The binder covers a helical stretch of a DUF1192 domain-containing protein from Alphaproteobacteria. Toward one end, this surface presents alanines, a glycine and a methionine among acidic residues, and further along it carries a run of arginines, a glutamine and an aspartate.

Target sequence: MELDDTPSMPSDPLTQLVRQDLDPLSVTELDTRIAMLEGEIARSRRHRQRAVDHRAHADALFRQ

The binder is an antibody Fv, starting from these sequences: VH: QVQLVQSGAEVKKPGASVKVSCKASGYIFLVHPINWVRQAPGQGLEWMGEIYAVKGETYYDEKFQGRVTMTRDTSISTAYMELSRLRSDDTAVYYCARSGGSYDTGFAYWGQGTTVTVSS VL: DIQMTQSPSFLSASVGDRVTITCRASQSIDDALAWYQQKPEKAPKRLIYKASTLDSGVPSRFSGSGSGTEFTLTISSLQPEDFATYYCQQSKSASITFGQGTKLEIK

This is the structural model for those sequences.
Amino acid sequence: MELDDTPSMPSDPLTQLVRQDLDPLSVTELDTRIAMLEGEIARSRRHRQRAVDHRAHADALFRQ
Amino acid sequence: QVQLVQSGAEVKKPGASVKVSCKASGYIFLVHPINWVRQAPGQGLEWMGEIYAVKGETYYDEKFQGRVTMTRDTSISTAYMELSRLRSDDTAVYYCARSGGSYDTGFAYWGQGTTVTVSS
Amino acid sequence: DIQMTQSPSFLSASVGDRVTITCRASQSIDDALAWYQQKPEKAPKRLIYKASTLDSGVPSRFSGSGSGTEFTLTISSLQPEDFATYYCQQSKSASITFGQGTKLEIK
């Protein structure tokens, strides 16, 4: 039985975000939340792509 | 509703700097990066870089690294692009642009452009 | 950098013609492609994103297809307002690049 759903350590920001109760949010607040999350996804993807591009460049140098 | 409004035309001498502004409205400025694209007369489009509003992280195309500085002021929802040590081949229209969202490609929204003329 | 090559560079056509413009990427960009229309002294206007998705408000005579390295923009029945320069753009890599453009002129 899971009597305590408090995390075993201070929650990281992603865990806090996922656990937020959405029931109190209005449609407008939900729209804002969705827009911000979509922007953060886009930012994370760009950063991931830069890291992938950098690794591919380094790998090409090591091969020849 | 999304609008990007740029500062007016500039005439500069070689060796000077120019700073173009791009005021954003109709969306949460923090959510979407601003990209800068230029177009020399009779030429195609050239991506210069992008800036993310929250921390001001920037990513510049290699050909502008060292001459371009992108900044923003989140209190007035405005992005800036500064190009230094201007040359005559920097004469171009400079655009700010924004994507449509996290799942699309390219730039759905463009400023009206700022003509920068570099001449002696 | 991923090079984007458009063909043709110039195209002369008549109102009512079907027009096809191609864009080739130097390596796979999956569907990370957009098409733009630009008229003289105006900012580019995005027509197509994700290779084939039509932007809001863009006439249905415009369509895009392709994936990987080969892409096409098709105008099914050319209208007077379609005479412009067209650009493709990849955003697969962090370094964004455009094709050199295709100028579509009235015959």

Residues are numbered sequentially along each chain, not by an antibody scheme. All structures here are computed, and each effect on binding is judged from the modelled interface rather than measured. Each mutant is made from the incumbent, the best design up to that point, and compared with it.

Heavy-chain E50Q, in CDR-H2, is predicted to bind more weakly than the starting design. Heavy-chain Glu50 forms salt bridges with target Arg46 and Arg50. Glutamine has nearly the same shape but no charge, and the mutant cannot be placed on the target with confidence. The negative charge is probably what matters here.

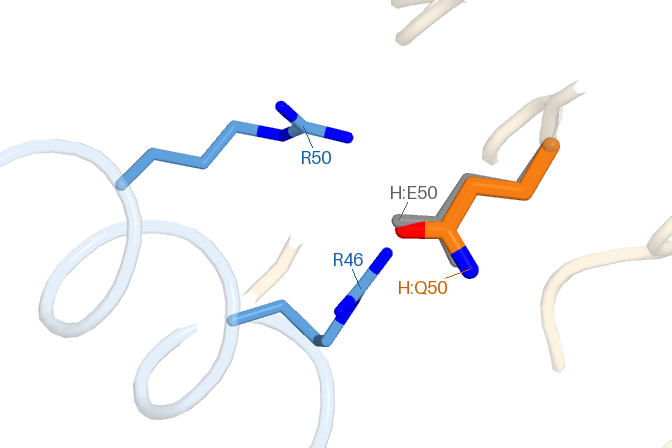
Heavy-chain E50Q is laid onto the earlier design's pose, with the old side chain in gray, the new one in orange, and target Arg46 and Arg50 in blue. Here and below, any dashes link polar atoms that lie close in one sampled model; the discussion ignores those that don't recur across predictions.

With heavy-chain Y59R, also in CDR-H2, predicted affinity is lower. The tyrosine lies against target Arg50, and aromatic rings are good partners for arginine's flat, charged tip. No reliable complex emerges for the mutant, but a likely cause is that a favorable pairing gives way to two positive charges.

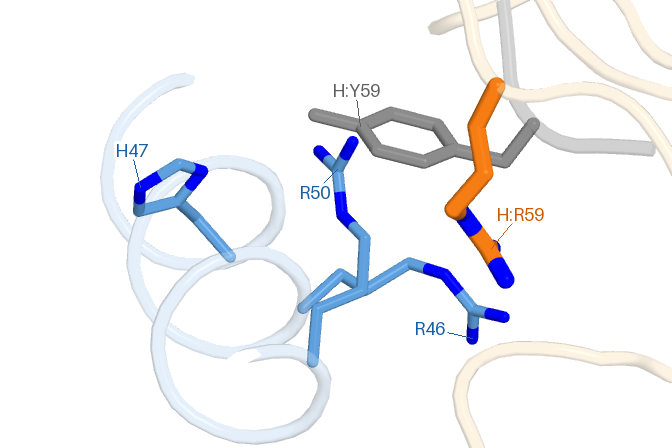
Heavy-chain Y59R is shown with target Arg46, His47 and Arg50.

Heavy-chain Y52R, in the same loop, lowers predicted affinity too. Heavy-chain Tyr52 rests against target Arg43 and Arg46, where another arginine would be expected to meet repulsion. This remains an inference, since the mutant's position on the target is uncertain.

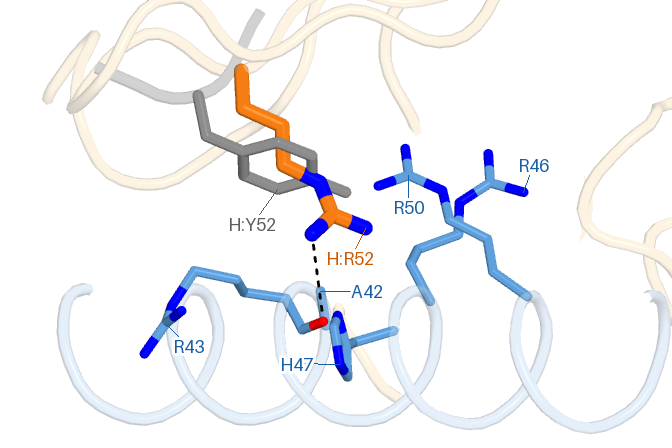
Heavy-chain Y52R is shown with nearby target residues, including Arg43 and Arg46.

The heavy-chain V31A mutant, in CDR-H1, is predicted to bind more tightly and becomes the incumbent. Alanine keeps the contacts that valine makes with target Ala35 and Met36. Elsewhere, heavy-chain Ile28 comes to rest on target Thr32, and light-chain Ser93 gains a hydrogen bond to target Asp53. The smaller side chain may let the Fv settle more snugly along the helix.

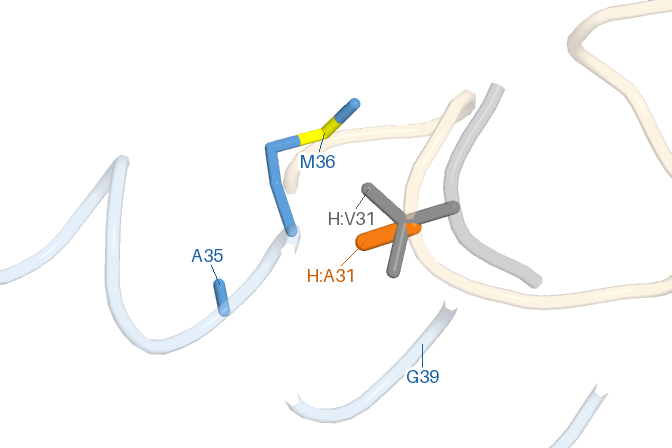
Heavy-chain V31A is shown with target Ala35, Met36 and Gly39.

Predicted affinity is lower when heavy-chain E57A, in CDR-H2, is added to this incumbent. The glutamate forms a salt bridge with target Arg43 that alanine cannot make, and the mutant has no well-defined binding mode. A second acidic residue thus appears to help hold the arginine-rich patch.

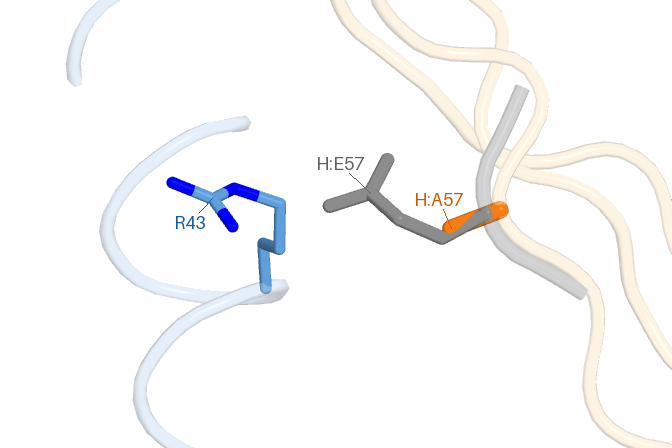
Heavy-chain E57A is shown with target Arg43.

Light-chain I96M, in CDR-L3, leaves predicted affinity about the same. Isoleucine and methionine each only graze target Arg46, so exchanging one nonpolar side chain for the other probably matters little. The hydrogen bond from light-chain Ser93 to target Asp53 disappears, and the edit is not kept.

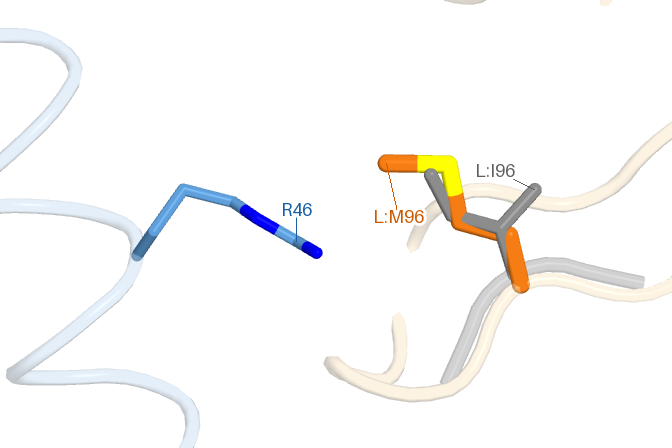
Light-chain I96M is shown with target Arg46.

Light-chain K92N, in the same loop, is predicted to bind about as tightly as the incumbent. The lysine hardly reaches target Gln49, whereas the asparagine and neighboring light-chain Ser91 both make backbone hydrogen bonds to it. Light-chain Ser93 loses its bond to target Asp53, which may offset the gain. The incumbent stands.

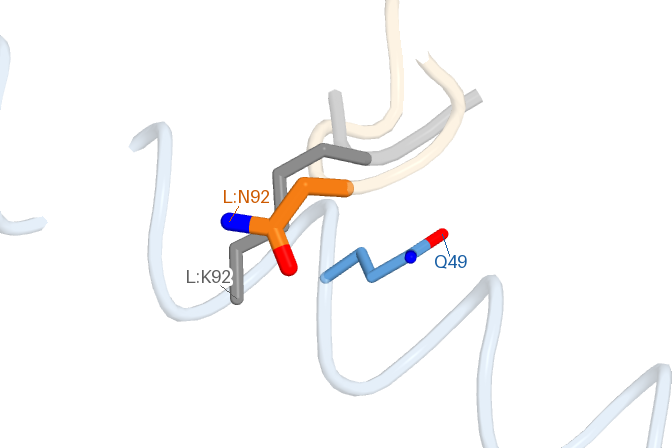
Light-chain K92N is shown with target Gln49.

Heavy-chain S102D, in CDR-H3, makes no appreciable difference to predicted affinity and is set aside. The serine sits against target Glu38 and Ala42 and makes a backbone hydrogen bond to target Arg45. Aspartate instead puts a negative charge close to target Glu38. That looks unfavorable, and the contacts do not explain why it is tolerated.

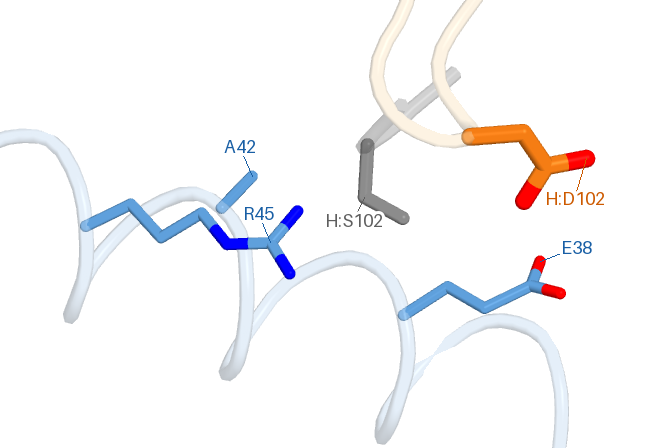
Heavy-chain S102D is shown with target Glu38, Ala42 and Arg45.

Predicted affinity also holds steady with heavy-chain S102H. The histidine ring lies across target Glu38, Gly39 and Ala42, but serine's backbone bond to target Arg45 is gone, as is the bond from light-chain Ser93 to target Asp53. The position seems to accept quite different side chains, and serine stays.

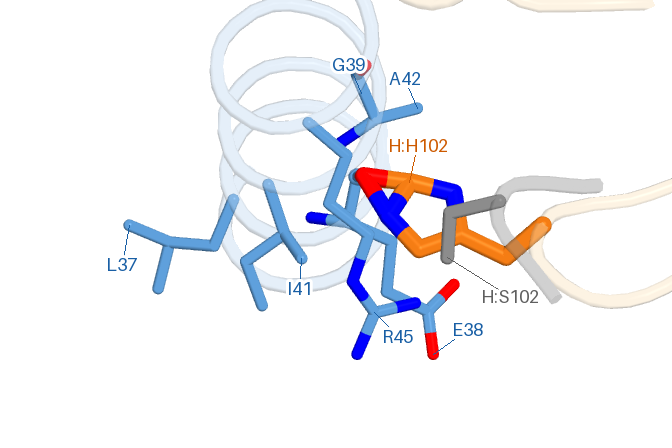
Heavy-chain S102H is shown with nearby target residues, including Glu38, Gly39 and Ala42.

With light-chain K92D, predicted binding is essentially unchanged. As with asparagine, this residue and light-chain Ser91 gain backbone hydrogen bonds to target Gln49, while light-chain Ser93 loses its bond to target Asp53. Light-chain Ala94 also comes into contact with target Gln49. Positive, neutral and negative residues fare alike, suggesting that charge matters little at this position, and lysine is retained.

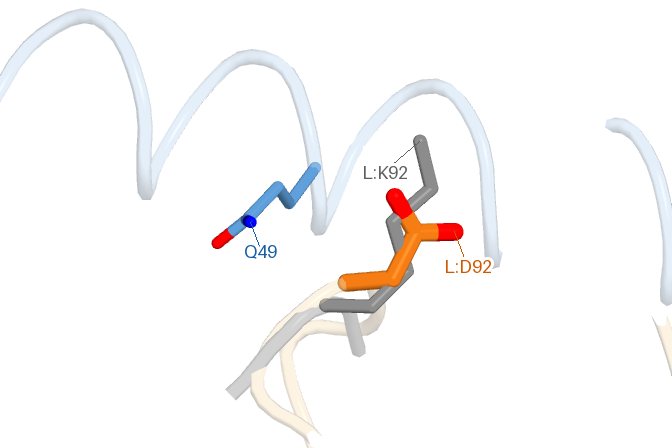
Light-chain K92D is shown with target Gln49.

Heavy-chain Y52K is predicted to bind far more weakly. In the incumbent the tyrosine leans on target Arg43, while the lysine mutant yields no trustworthy arrangement of the complex. Together with Y52R, this suggests that a flexible, positive side chain is a poor substitute for a ring among the target's arginines.

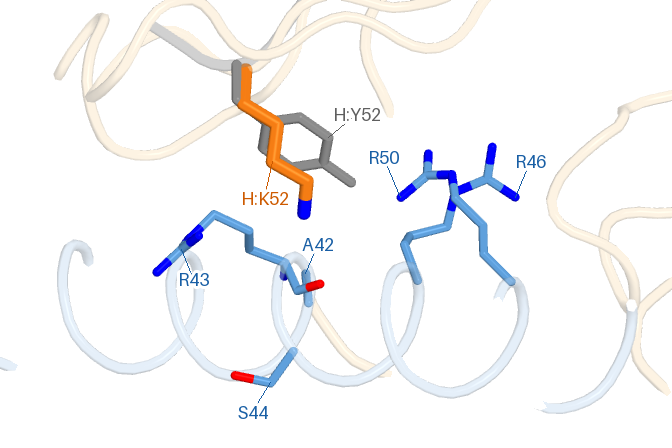
Heavy-chain Y52K is laid onto the earlier design's pose, with target residues including Ala42, Arg43 and Arg46.

Heavy-chain A31Y gives a much lower predicted affinity. The alanine fits against target Ala35 and Met36, and with tyrosine there the Fv's placement becomes unreliable. Alanine ranks above both valine and tyrosine, so the simplest reading is that there is little room between this part of CDR-H1 and the helix.

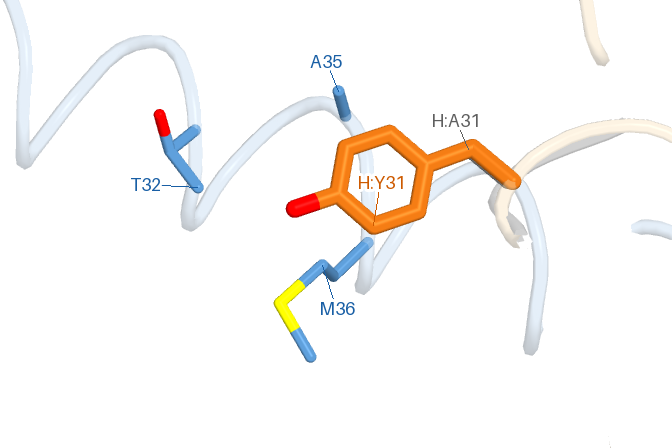
Heavy-chain A31Y is shown with target Thr32, Ala35 and Met36.

With heavy-chain Y52F, predicted affinity is higher, and the edit joins V31A in the incumbent. Where tyrosine contacts target Arg43, phenylalanine meets target Ala42, Arg43 and Arg46, perhaps because the ring seats better without its hydroxyl. Contacts shift in CDR-H1 too: heavy-chain Ile28 trades target Thr32 for Asp31 and Ala35, and heavy-chain Ala31 leaves target Met36 and gains a backbone-to-backbone hydrogen bond with target Gly39. The improvement comes despite the loss of the salt bridge between heavy-chain Glu50 and target Arg50.

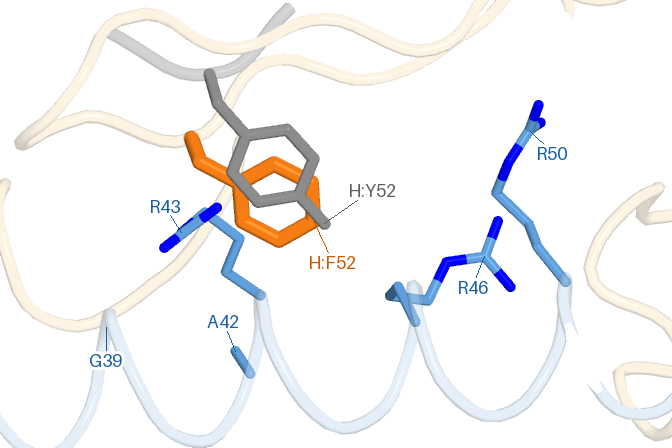
Heavy-chain Y52F is shown with target Gly39, Ala42, Arg43, Arg46 and Arg50.

The light-chain S93L mutant, in CDR-L3, is predicted to bind much more weakly. Leucine touches target Asp53 but cannot replace serine's hydrogen bond to it. The CDR-H1 contacts that arrive with Y52F revert to their earlier pattern, without the bond to target Gly39, and heavy-chain Ser102 picks up target Ile41. Other mutants lose the bond to target Asp53 at no evident cost, so the penalty may come from nonpolar bulk beside a carboxylate, or from the wider shift.

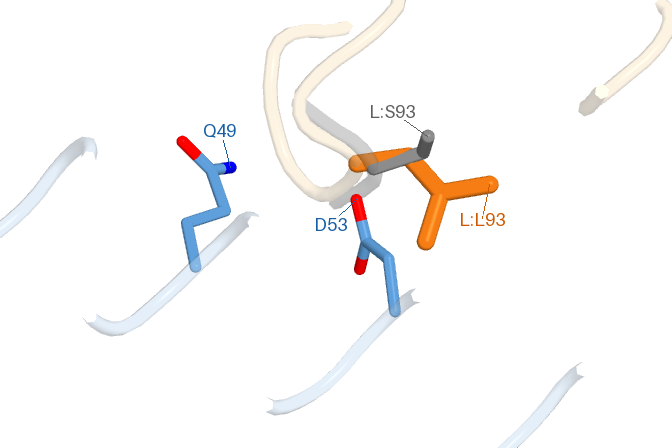
Light-chain S93L is shown with target Gln49 and Asp53.

Heavy-chain K55N, in CDR-H2, is predicted to bind more tightly and is carried forward. Lysine holds a positive charge near target Arg43, whereas the neutral asparagine merely brushes it. Next door, heavy-chain Val54 gains a contact with target Gly39. Since asparagine makes so little contact itself, the benefit probably comes from relieving repulsion.

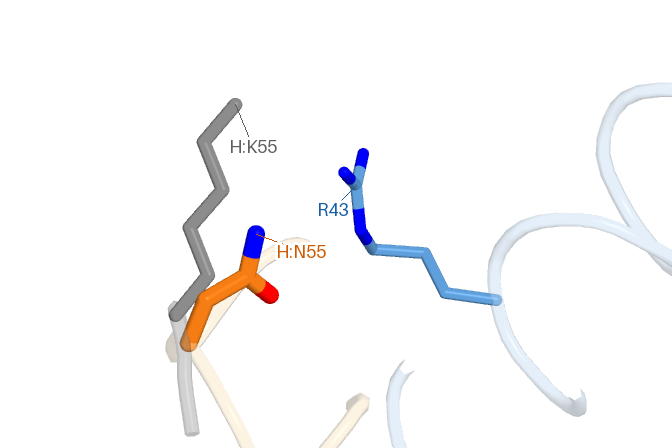
Heavy-chain K55N is shown with target Arg43.

The best design of the series carries heavy-chain V31A/Y52F/K55N with an unchanged light chain. It is predicted to bind far more tightly than the start, and its interface is modelled with confidence.

Final sequences: VH: QVQLVQSGAEVKKPGASVKVSCKASGYIFLAHPINWVRQAPGQGLEWMGEIFAVNGETYYDEKFQGRVTMTRDTSISTAYMELSRLRSDDTAVYYCARSGGSYDTGFAYWGQGTTVTVSS VL: DIQMTQSPSFLSASVGDRVTITCRASQSIDDALAWYQQKPEKAPKRLIYKASTLDSGVPSRFSGSGSGTEFTLTISSLQPEDFATYYCQQSKSASITFGQGTKLEIK

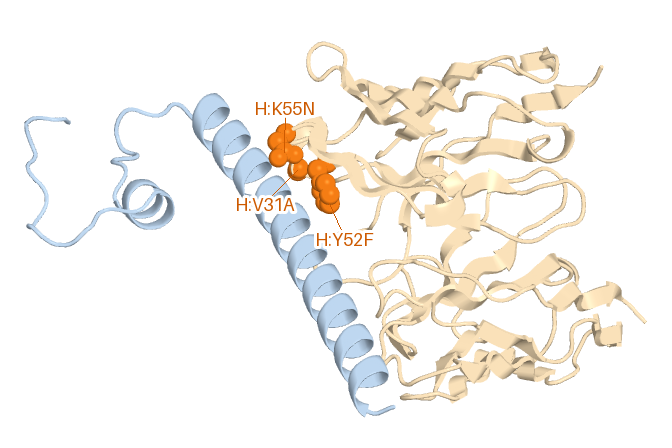
The whole final complex is shown with the target in pale blue, the binder in pale orange, and the heavy-chain V31A/Y52F/K55N side chains as orange spheres.

Against this target, the predictions favor a CDR-H2 that meets the arginines with acids and aromatic rings. In the final design, heavy-chain Glu50 forms a salt bridge with target Arg46, and heavy-chain Glu57 with target Arg43 and Arg50. Heavy-chain Tyr59 rests on target Arg50, and at heavy-chain position 52 phenylalanine is preferred to tyrosine. In CDR-H1, the small heavy-chain Ala31 suits the close approach to target Ala35 and Gly39. In CDR-L3, the small, polar light-chain Ser93 suits target Asp53, while its neighbors add backbone hydrogen bonds. Heavy-chain position 102 and light-chain positions 92 and 96 tolerate the edits tried.

The predictions argue against neutralizing heavy-chain Glu50 or Glu57, placing positive charge at heavy-chain positions 52, 55 or 59, adding bulk at heavy-chain position 31, and putting a large nonpolar side chain at light-chain position 93.